# Nanobody replacements against a predicted ORF, mutant by mutant

The target is a protein annotated only as a predicted ORF, and the chain shown may be one domain of it.

Target sequence: MARYMREDLRNDLKGINEVAKERGKVTYLEAQGRNGYTGLDEYSSITNRCIRTIKCGTPKECLHAALEWAI

The binder is a nanobody of 120 residues, numbered here sequentially along the chain rather than by an antibody scheme.

Starting nanobody sequence: QVQLQESGGGLVQPGGSLRLSCAASGSIVSDMLMGWYRQAPGKQREQVATILSDGKTYYADSVKGRFTISRDNAKNTVYLQMNSLKPEDTAVYYCNARRLGNWARGGSSWGQGTQVTVSS

Co-folded model of the target and the binder:
Amino acid sequence: MARYMREDLRNDLKGINEVAKERGKVTYLEAQGRNGYTGLDEYSSITNRCIRTIKCGTPKECLHAALEWAI
Amino acid sequence: QVQLQESGGGLVQPGGSLRLSCAASGSIVSDMLMGWYRQAPGKQREQVATILSDGKTYYADSVKGRFTISRDNAKNTVYLQMNSLKPEDTAVYYCNARRLGNWARGGSSWGQGTQVTVSS
Repeated sequence: MARYMREDLRNDLKGINEVAKERGKVTYLEAQGRNGYTGLDEYSSITNRCIRTIKCGTPKECLHAALEWAI
Repeated sequence: QVQLQESGGGLVQPGGSLRLSCAASGSIVSDMLMGWYRQAPGKQREQVATILSDGKTYYADSVKGRFTISRDNAKNTVYLQMNSLKPEDTAVYYCNARRLGNWARGGSSWGQGTQVTVSS
């Protein structure tokens, strides 16, 4: 079984962020490495500063949170 | 490489129901992210429902409680059950298949679309 890695999440977030932009969001998500896990952070598109972390976990758990956030 | 064919669209009265089908060929789609999108004349295409390989589903607020996405892996087919249809649901509906990890690299496939018209 192929494992879903942080880099796969980063590629998918580019598309997920486009969905969010089309829906009028003025924020975007980025994945950040942590000690043994992934943080999914939300940034202002205006300031490019981090607003909050919306999920910490495996890349797949972060993907679920990103889809919930964008759709 | 994946080919998608939508069917089940048509003309229906407000409050009615339709079930759309998306038959996939050329590859197994059971491990792919599958979605339904719609585009009304003069509007941007919008995602209305998505299903992951693990069965988790996501819906636009405008269709929550009325539309249900499902998948039948034995038939390599995805469905959209549309209930309580409204005139604003009128659009061409498209099926989309995507391999996870490749969203930004253009790894998605689109069907040709099926017209749904909700009118008296």

The structures and outcomes described here were all computed by a structure prediction model; no assay has tested whether any of these nanobodies binds.

The modelled site lies mostly on helices of the target. One stretch, Asn11 to Arg23, mixes acidic residues (Asp12, Glu18, Glu22) with Lys14, Ile16 and Val19. The other, Lys60 to Ile71, offers greasy Leu63, Leu67 and Ile71 beside polar His64 and Glu68. In the starting model, CDR2 of the nanobody lay over the second stretch: Leu52 against Leu67, Asp54 and Tyr58 hydrogen-bonded to His64. CDR3 covered the first, with Gly101, Asn102 and Trp103 all making backbone hydrogen bonds to Asp12.

## Asparagine 102 to proline

This CDR3 replacement was predicted to strengthen binding by a large margin, and the mutant became the parent sequence. Asn102 had made a backbone hydrogen bond to the target's Asp12; Pro102 instead rested against Asn11. The whole pose shifted. Binder residues Leu33 and Thr50 gained contacts with Leu67 and Ile71 respectively, and Leu52 reached Leu63, while Gln47 lost its hydrogen bond to Arg23. Proline's rigidity may have favored a better loop shape, though the shift makes the cause hard to isolate.

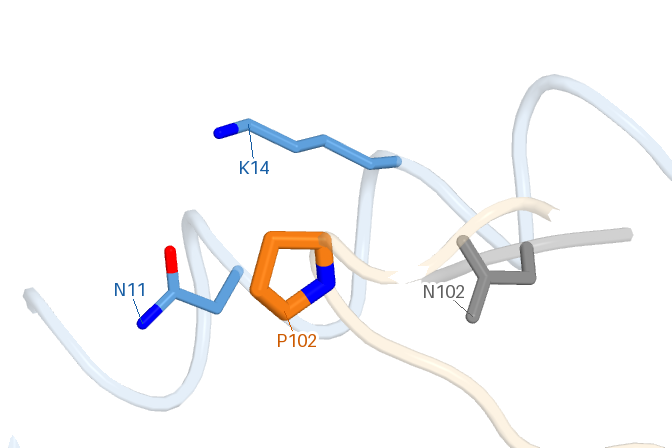
Asparagine 102 to proline, with the old side chain in gray, the new one in orange and target residues Asn11 and Lys14 in blue. Each close-up shows one of several predicted models, with close polar atoms joined by dashes; the text follows the consensus of the predictions, so the two can differ.

## Serine 53 to glycine

The mutant ranked far worse, so the parent sequence stood. Ser53 sits in CDR2 and had no lasting contact with the target, yet with Gly53 the model could not place the nanobody with confidence. Lost contacts cannot explain this. Glycine is more flexible than serine, and a looser CDR2 loop is one possible reason.

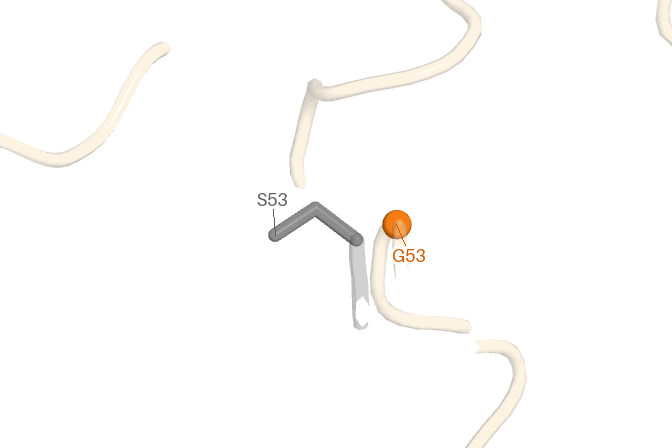
Serine 53 to glycine in CDR2, with no target residue close enough to be drawn.

## Leucine 52 to glycine

This replacement was expected to hurt binding severely, and it was not kept. In the parent sequence, the CDR2 side chain of Leu52 lay against the target's Leu63 and Leu67. Gly52 has no side chain to fill that place, and the prediction lost its defined binding mode. The loss of greasy contact probably contributed.

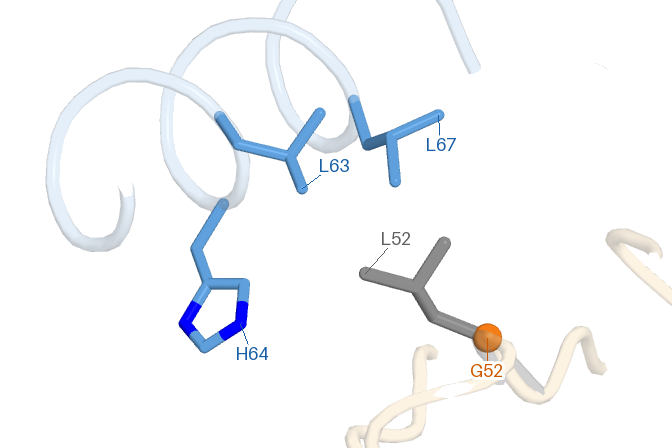
Leucine 52 to glycine, laid onto the earlier pose, with target residues Leu63, His64 and Leu67.

## Leucine 52 to tyrosine, with glycine 101 to asparagine

Together, these replacements ranked far worse, and the parent sequence was unchanged. Leu52 had been nestled against Leu63 and Leu67, while Gly101 in CDR3 only brushed Asn11 and Asp12. Tyr52 and Asn101 are both bulkier than the residues they replaced, so crowding is plausible at either position. No trustworthy interface emerged, and the pair does not show which replacement did the damage.

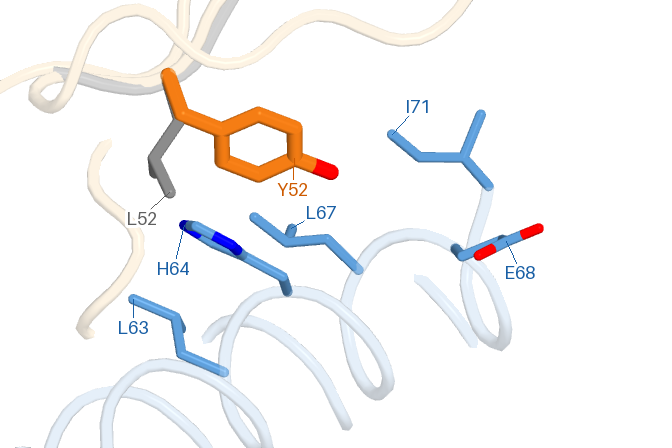
Leucine 52 to tyrosine, laid onto the earlier pose, with target residues Leu63, His64, Leu67, Glu68 and Ile71.

## Lysine 56 to leucine

Predicted affinity was far lower for this CDR2 mutant, which was set aside. Lys56 had lain against the target's His64. Leu56 is greasy and lacks a polar end, which may suit the neighborhood of His64 and Glu68 poorly. The model gave no reliable arrangement in which to look for replacement contacts.

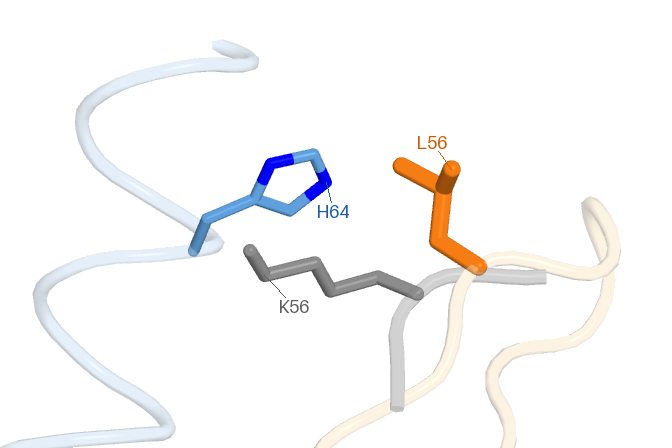
Lysine 56 to leucine, with target residue His64.

## Tyrosine 58 to arginine, with arginine 98 to leucine

This double mutant was predicted to bind much more weakly, leaving the parent sequence in place. Tyr58, in CDR2, had hydrogen-bonded through its side chain to the backbone of His64 and touched Leu67, Glu68 and Ile71. Arg98, in CDR3, had paired with Glu22 in a salt bridge and lain against Val19. Leu98 cannot form that salt bridge, a likely cost, but the share owed to Arg58 remains unknown. The predicted docking became uncertain throughout.

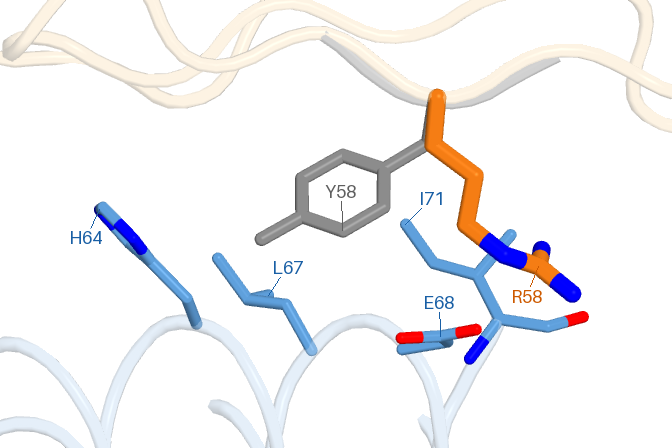
Tyrosine 58 to arginine, laid onto the earlier pose, with target residues His64, Leu67, Glu68 and Ile71.

## Glycine 101 to aspartate

The aspartate mutant ranked far worse and was not carried forward. Gly101 made only slight contact with Asn11 and Asp12 of the target. Asp101 put a side chain where there had been none, and the nanobody no longer had a confidently predicted seat. Limited room at this point in CDR3 is a reasonable inference.

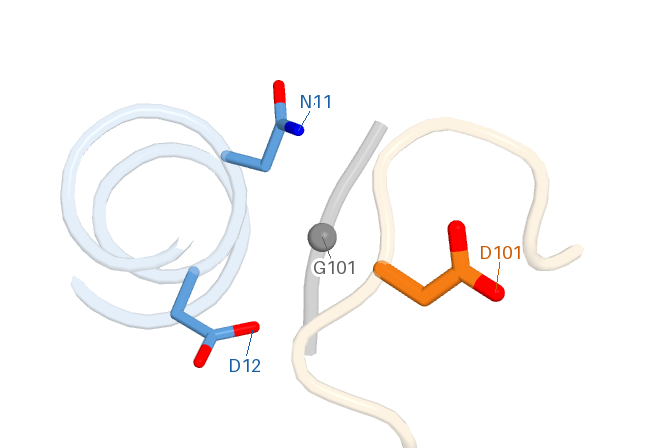
Glycine 101 to aspartate, laid onto the earlier pose, with target residues Asn11 and Asp12.

## Glycine 101 to lysine

Lysine at the same position was also expected to hurt badly, so the parent sequence kept Gly101. Its positive charge might have been thought to suit the target's Asp12, but the model found no dependable pose. Since side chains of opposite charge fared alike here, bulk looks a likelier problem than charge.

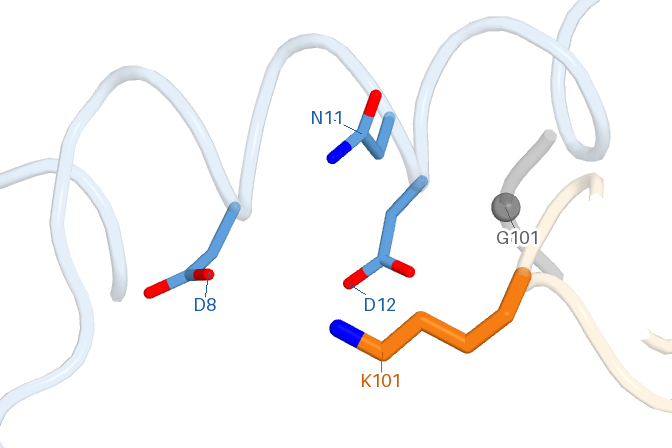
Glycine 101 to lysine, with target residues Asp8, Asn11 and Asp12.

## Tyrosine 58 to tryptophan

Here too the predicted loss was large, and the parent sequence was retained. Tyr58 had combined a side-chain hydrogen bond to the backbone of His64 with contacts to Leu67, Glu68 and Ile71. Trp58 is also aromatic but larger, and confidence in the docking collapsed. Aromatic character alone was evidently not enough; the extra size may have been hard to accommodate.

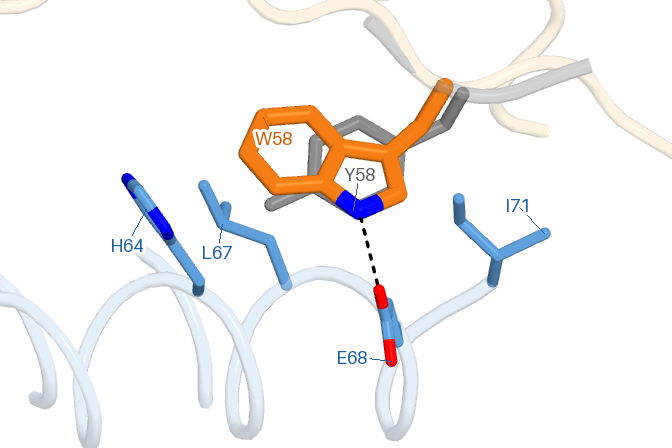
Tyrosine 58 to tryptophan, with target residues His64, Leu67, Glu68 and Ile71.

## Leucine 100 to asparagine

This CDR3 replacement was predicted to weaken binding greatly and went no further. Leu100 had lain against Asp12, Gly15 and Ile16 on the target's first stretch. Asn100 is polar and offers less greasy surface, which probably suits Ile16 less well. The model did not recover a well-defined interface.

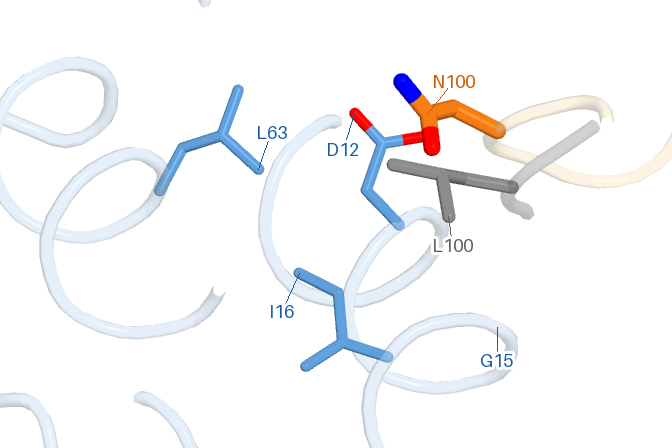
Leucine 100 to asparagine, laid onto the earlier pose, with target residues Asp12, Gly15, Ile16 and Leu63.

## Lysine 56 to tyrosine

The tyrosine mutant ranked better, and it became the new parent sequence. Lys56 had touched only His64; Tyr56 kept that contact, added Leu67 and formed a hydrogen bond to Glu68. An aromatic ring with a polar hydroxyl plausibly suits this mixed surface. Nearby, Thr50 gained contact with Leu67 and Asp54 with Lys60. There was a price: Tyr58 lost its hydrogen bond to the backbone of His64 and its contact with Leu67.

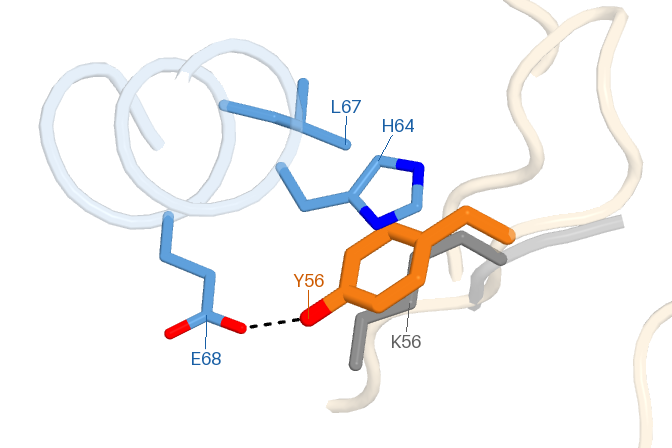
Lysine 56 to tyrosine, with target residues His64, Leu67 and Glu68.

## Leucine 52 to proline, with tyrosine 56 to leucine

Predicted affinity fell sharply for this pair, and the parent sequence held. Leu52 had been in contact with Leu63 and Leu67; Tyr56 had touched His64 and Leu67 and hydrogen-bonded to Glu68. Leu56 cannot make that side-chain hydrogen bond, which may have counted against it. Still, the binding mode was lost with both replacements present, so neither can be blamed alone.

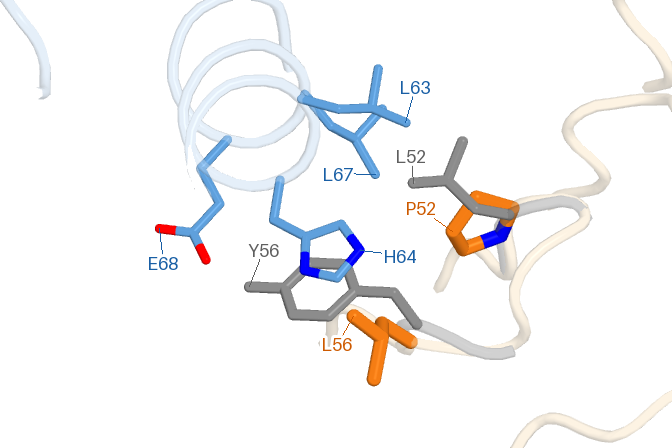
Tyrosine 56 to leucine and leucine 52 to proline, laid onto the earlier pose, with target residues Leu63, His64, Leu67 and Glu68.

## Leucine 52 to isoleucine

The isoleucine mutant ranked worse, though its interface remained defined, and it was not adopted. Ile52 still touched the target's Leu63 but lost Leu67. The two side chains are equally greasy and equal in size, differing in where they branch, so shape probably mattered here.

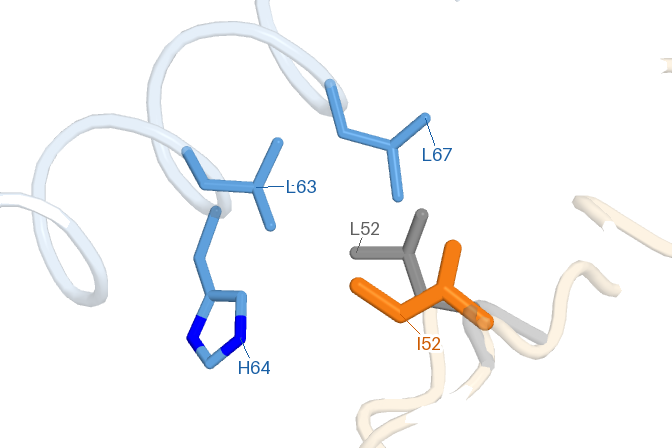
Leucine 52 to isoleucine, with target residues Leu63, His64 and Leu67.

## Leucine 52 to aspartate

Aspartate was expected to hurt far more, and the parent sequence kept Leu52. In place of a greasy side chain against Leu63 and Leu67, Asp52 brought a negative charge. Such a charge is poorly matched to two leucines, a likely reason that the model no longer supported a definite pose.

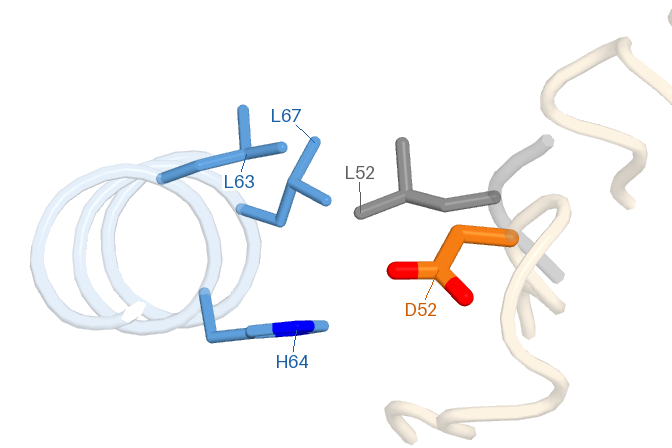
Leucine 52 to aspartate, with target residues Leu63, His64 and Leu67.

## Tyrosine 58 to valine, with arginine 105 to glycine

This pair was predicted to strengthen binding, and both replacements entered the parent sequence. Tyr58 had been touching Glu68 and Ile71; the smaller Val58 touched both and also Leu67. In CDR3, Arg105 had no steady contact, whereas Gly105 made a backbone hydrogen bond to Glu18. Arg98 gained a salt bridge with Glu18, and Tyr56 gained contact with Glu68 but lost Leu67. Leu100 also lost Ile16. Compact, greasy Val58 plausibly suits its neighbors, but the gain cannot be divided between the two replacements.

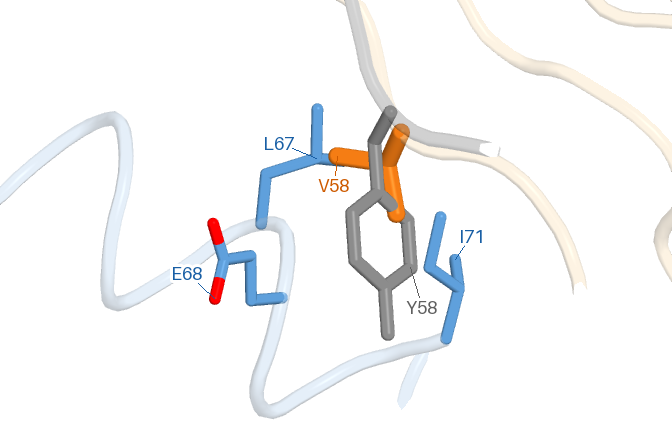
Tyrosine 58 to valine, with target residues Leu67, Glu68 and Ile71.

## Tryptophan 103 to tyrosine

This replacement left the predicted ranking essentially unchanged, and the parent sequence was kept. Trp103 had touched the target in the starting model, but by this stage it had no steady contact, and neither did Tyr103. Swapping one aromatic residue for another away from the interface would be expected to matter little.

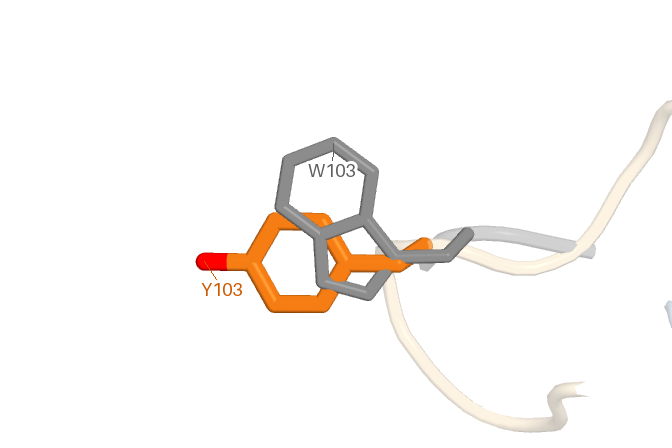
Tryptophan 103 to tyrosine, with no target residue close enough to be drawn.

## The final nanobody

The best-ranked design carried proline 102, tyrosine 56, valine 58 and glycine 105, and ranked far better than the starting nanobody.

Final nanobody sequence: QVQLQESGGGLVQPGGSLRLSCAASGSIVSDMLMGWYRQAPGKQREQVATILSDGYTVYADSVKGRFTISRDNAKNTVYLQMNSLKPEDTAVYYCNARRLGPWAGGGSSWGQGTQVTVSS

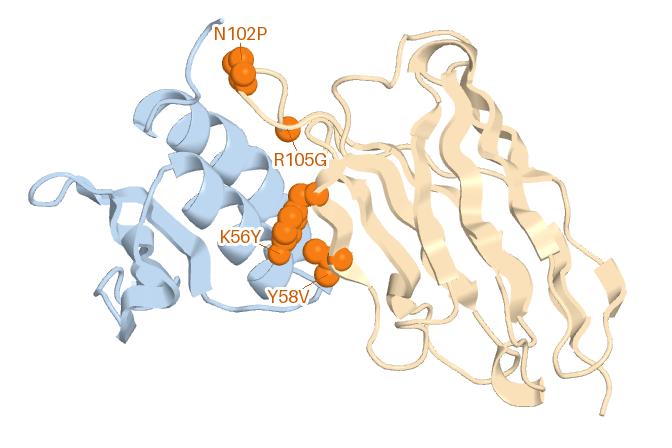
The whole final complex, with the target in pale blue, the nanobody in pale orange and the side chains that differ from the start as orange spheres.

## What this target wants from a binder

The predictions favor a CDR2 that meets Leu63, Leu67 and Ile71 with well-shaped greasy side chains. Position 52 wants leucine: isoleucine ranked worse, and glycine and aspartate far worse. Position 56 favors tyrosine, which can touch His64 and hydrogen-bond to Glu68; leucine did badly in place of lysine. At 58, compact valine looks suitable, although it was tried only alongside glycine 105, while tryptophan is best avoided. Serine 53 also deserves to stay, even without a contact to explain why.

In CDR3, the predictions favor leucine at 100, glycine at 101 and proline at 102. Both charged side chains tried at 101 did badly, so bulk there is a risk. Arginine 98 is worth keeping for its modelled salt bridges with Glu18 and Glu22, though its removal was never tested alone. Glycine 105 may help through its backbone hydrogen bond to Glu18, with the same doubt as valine 58. Position 103 appears to accept either tryptophan or tyrosine.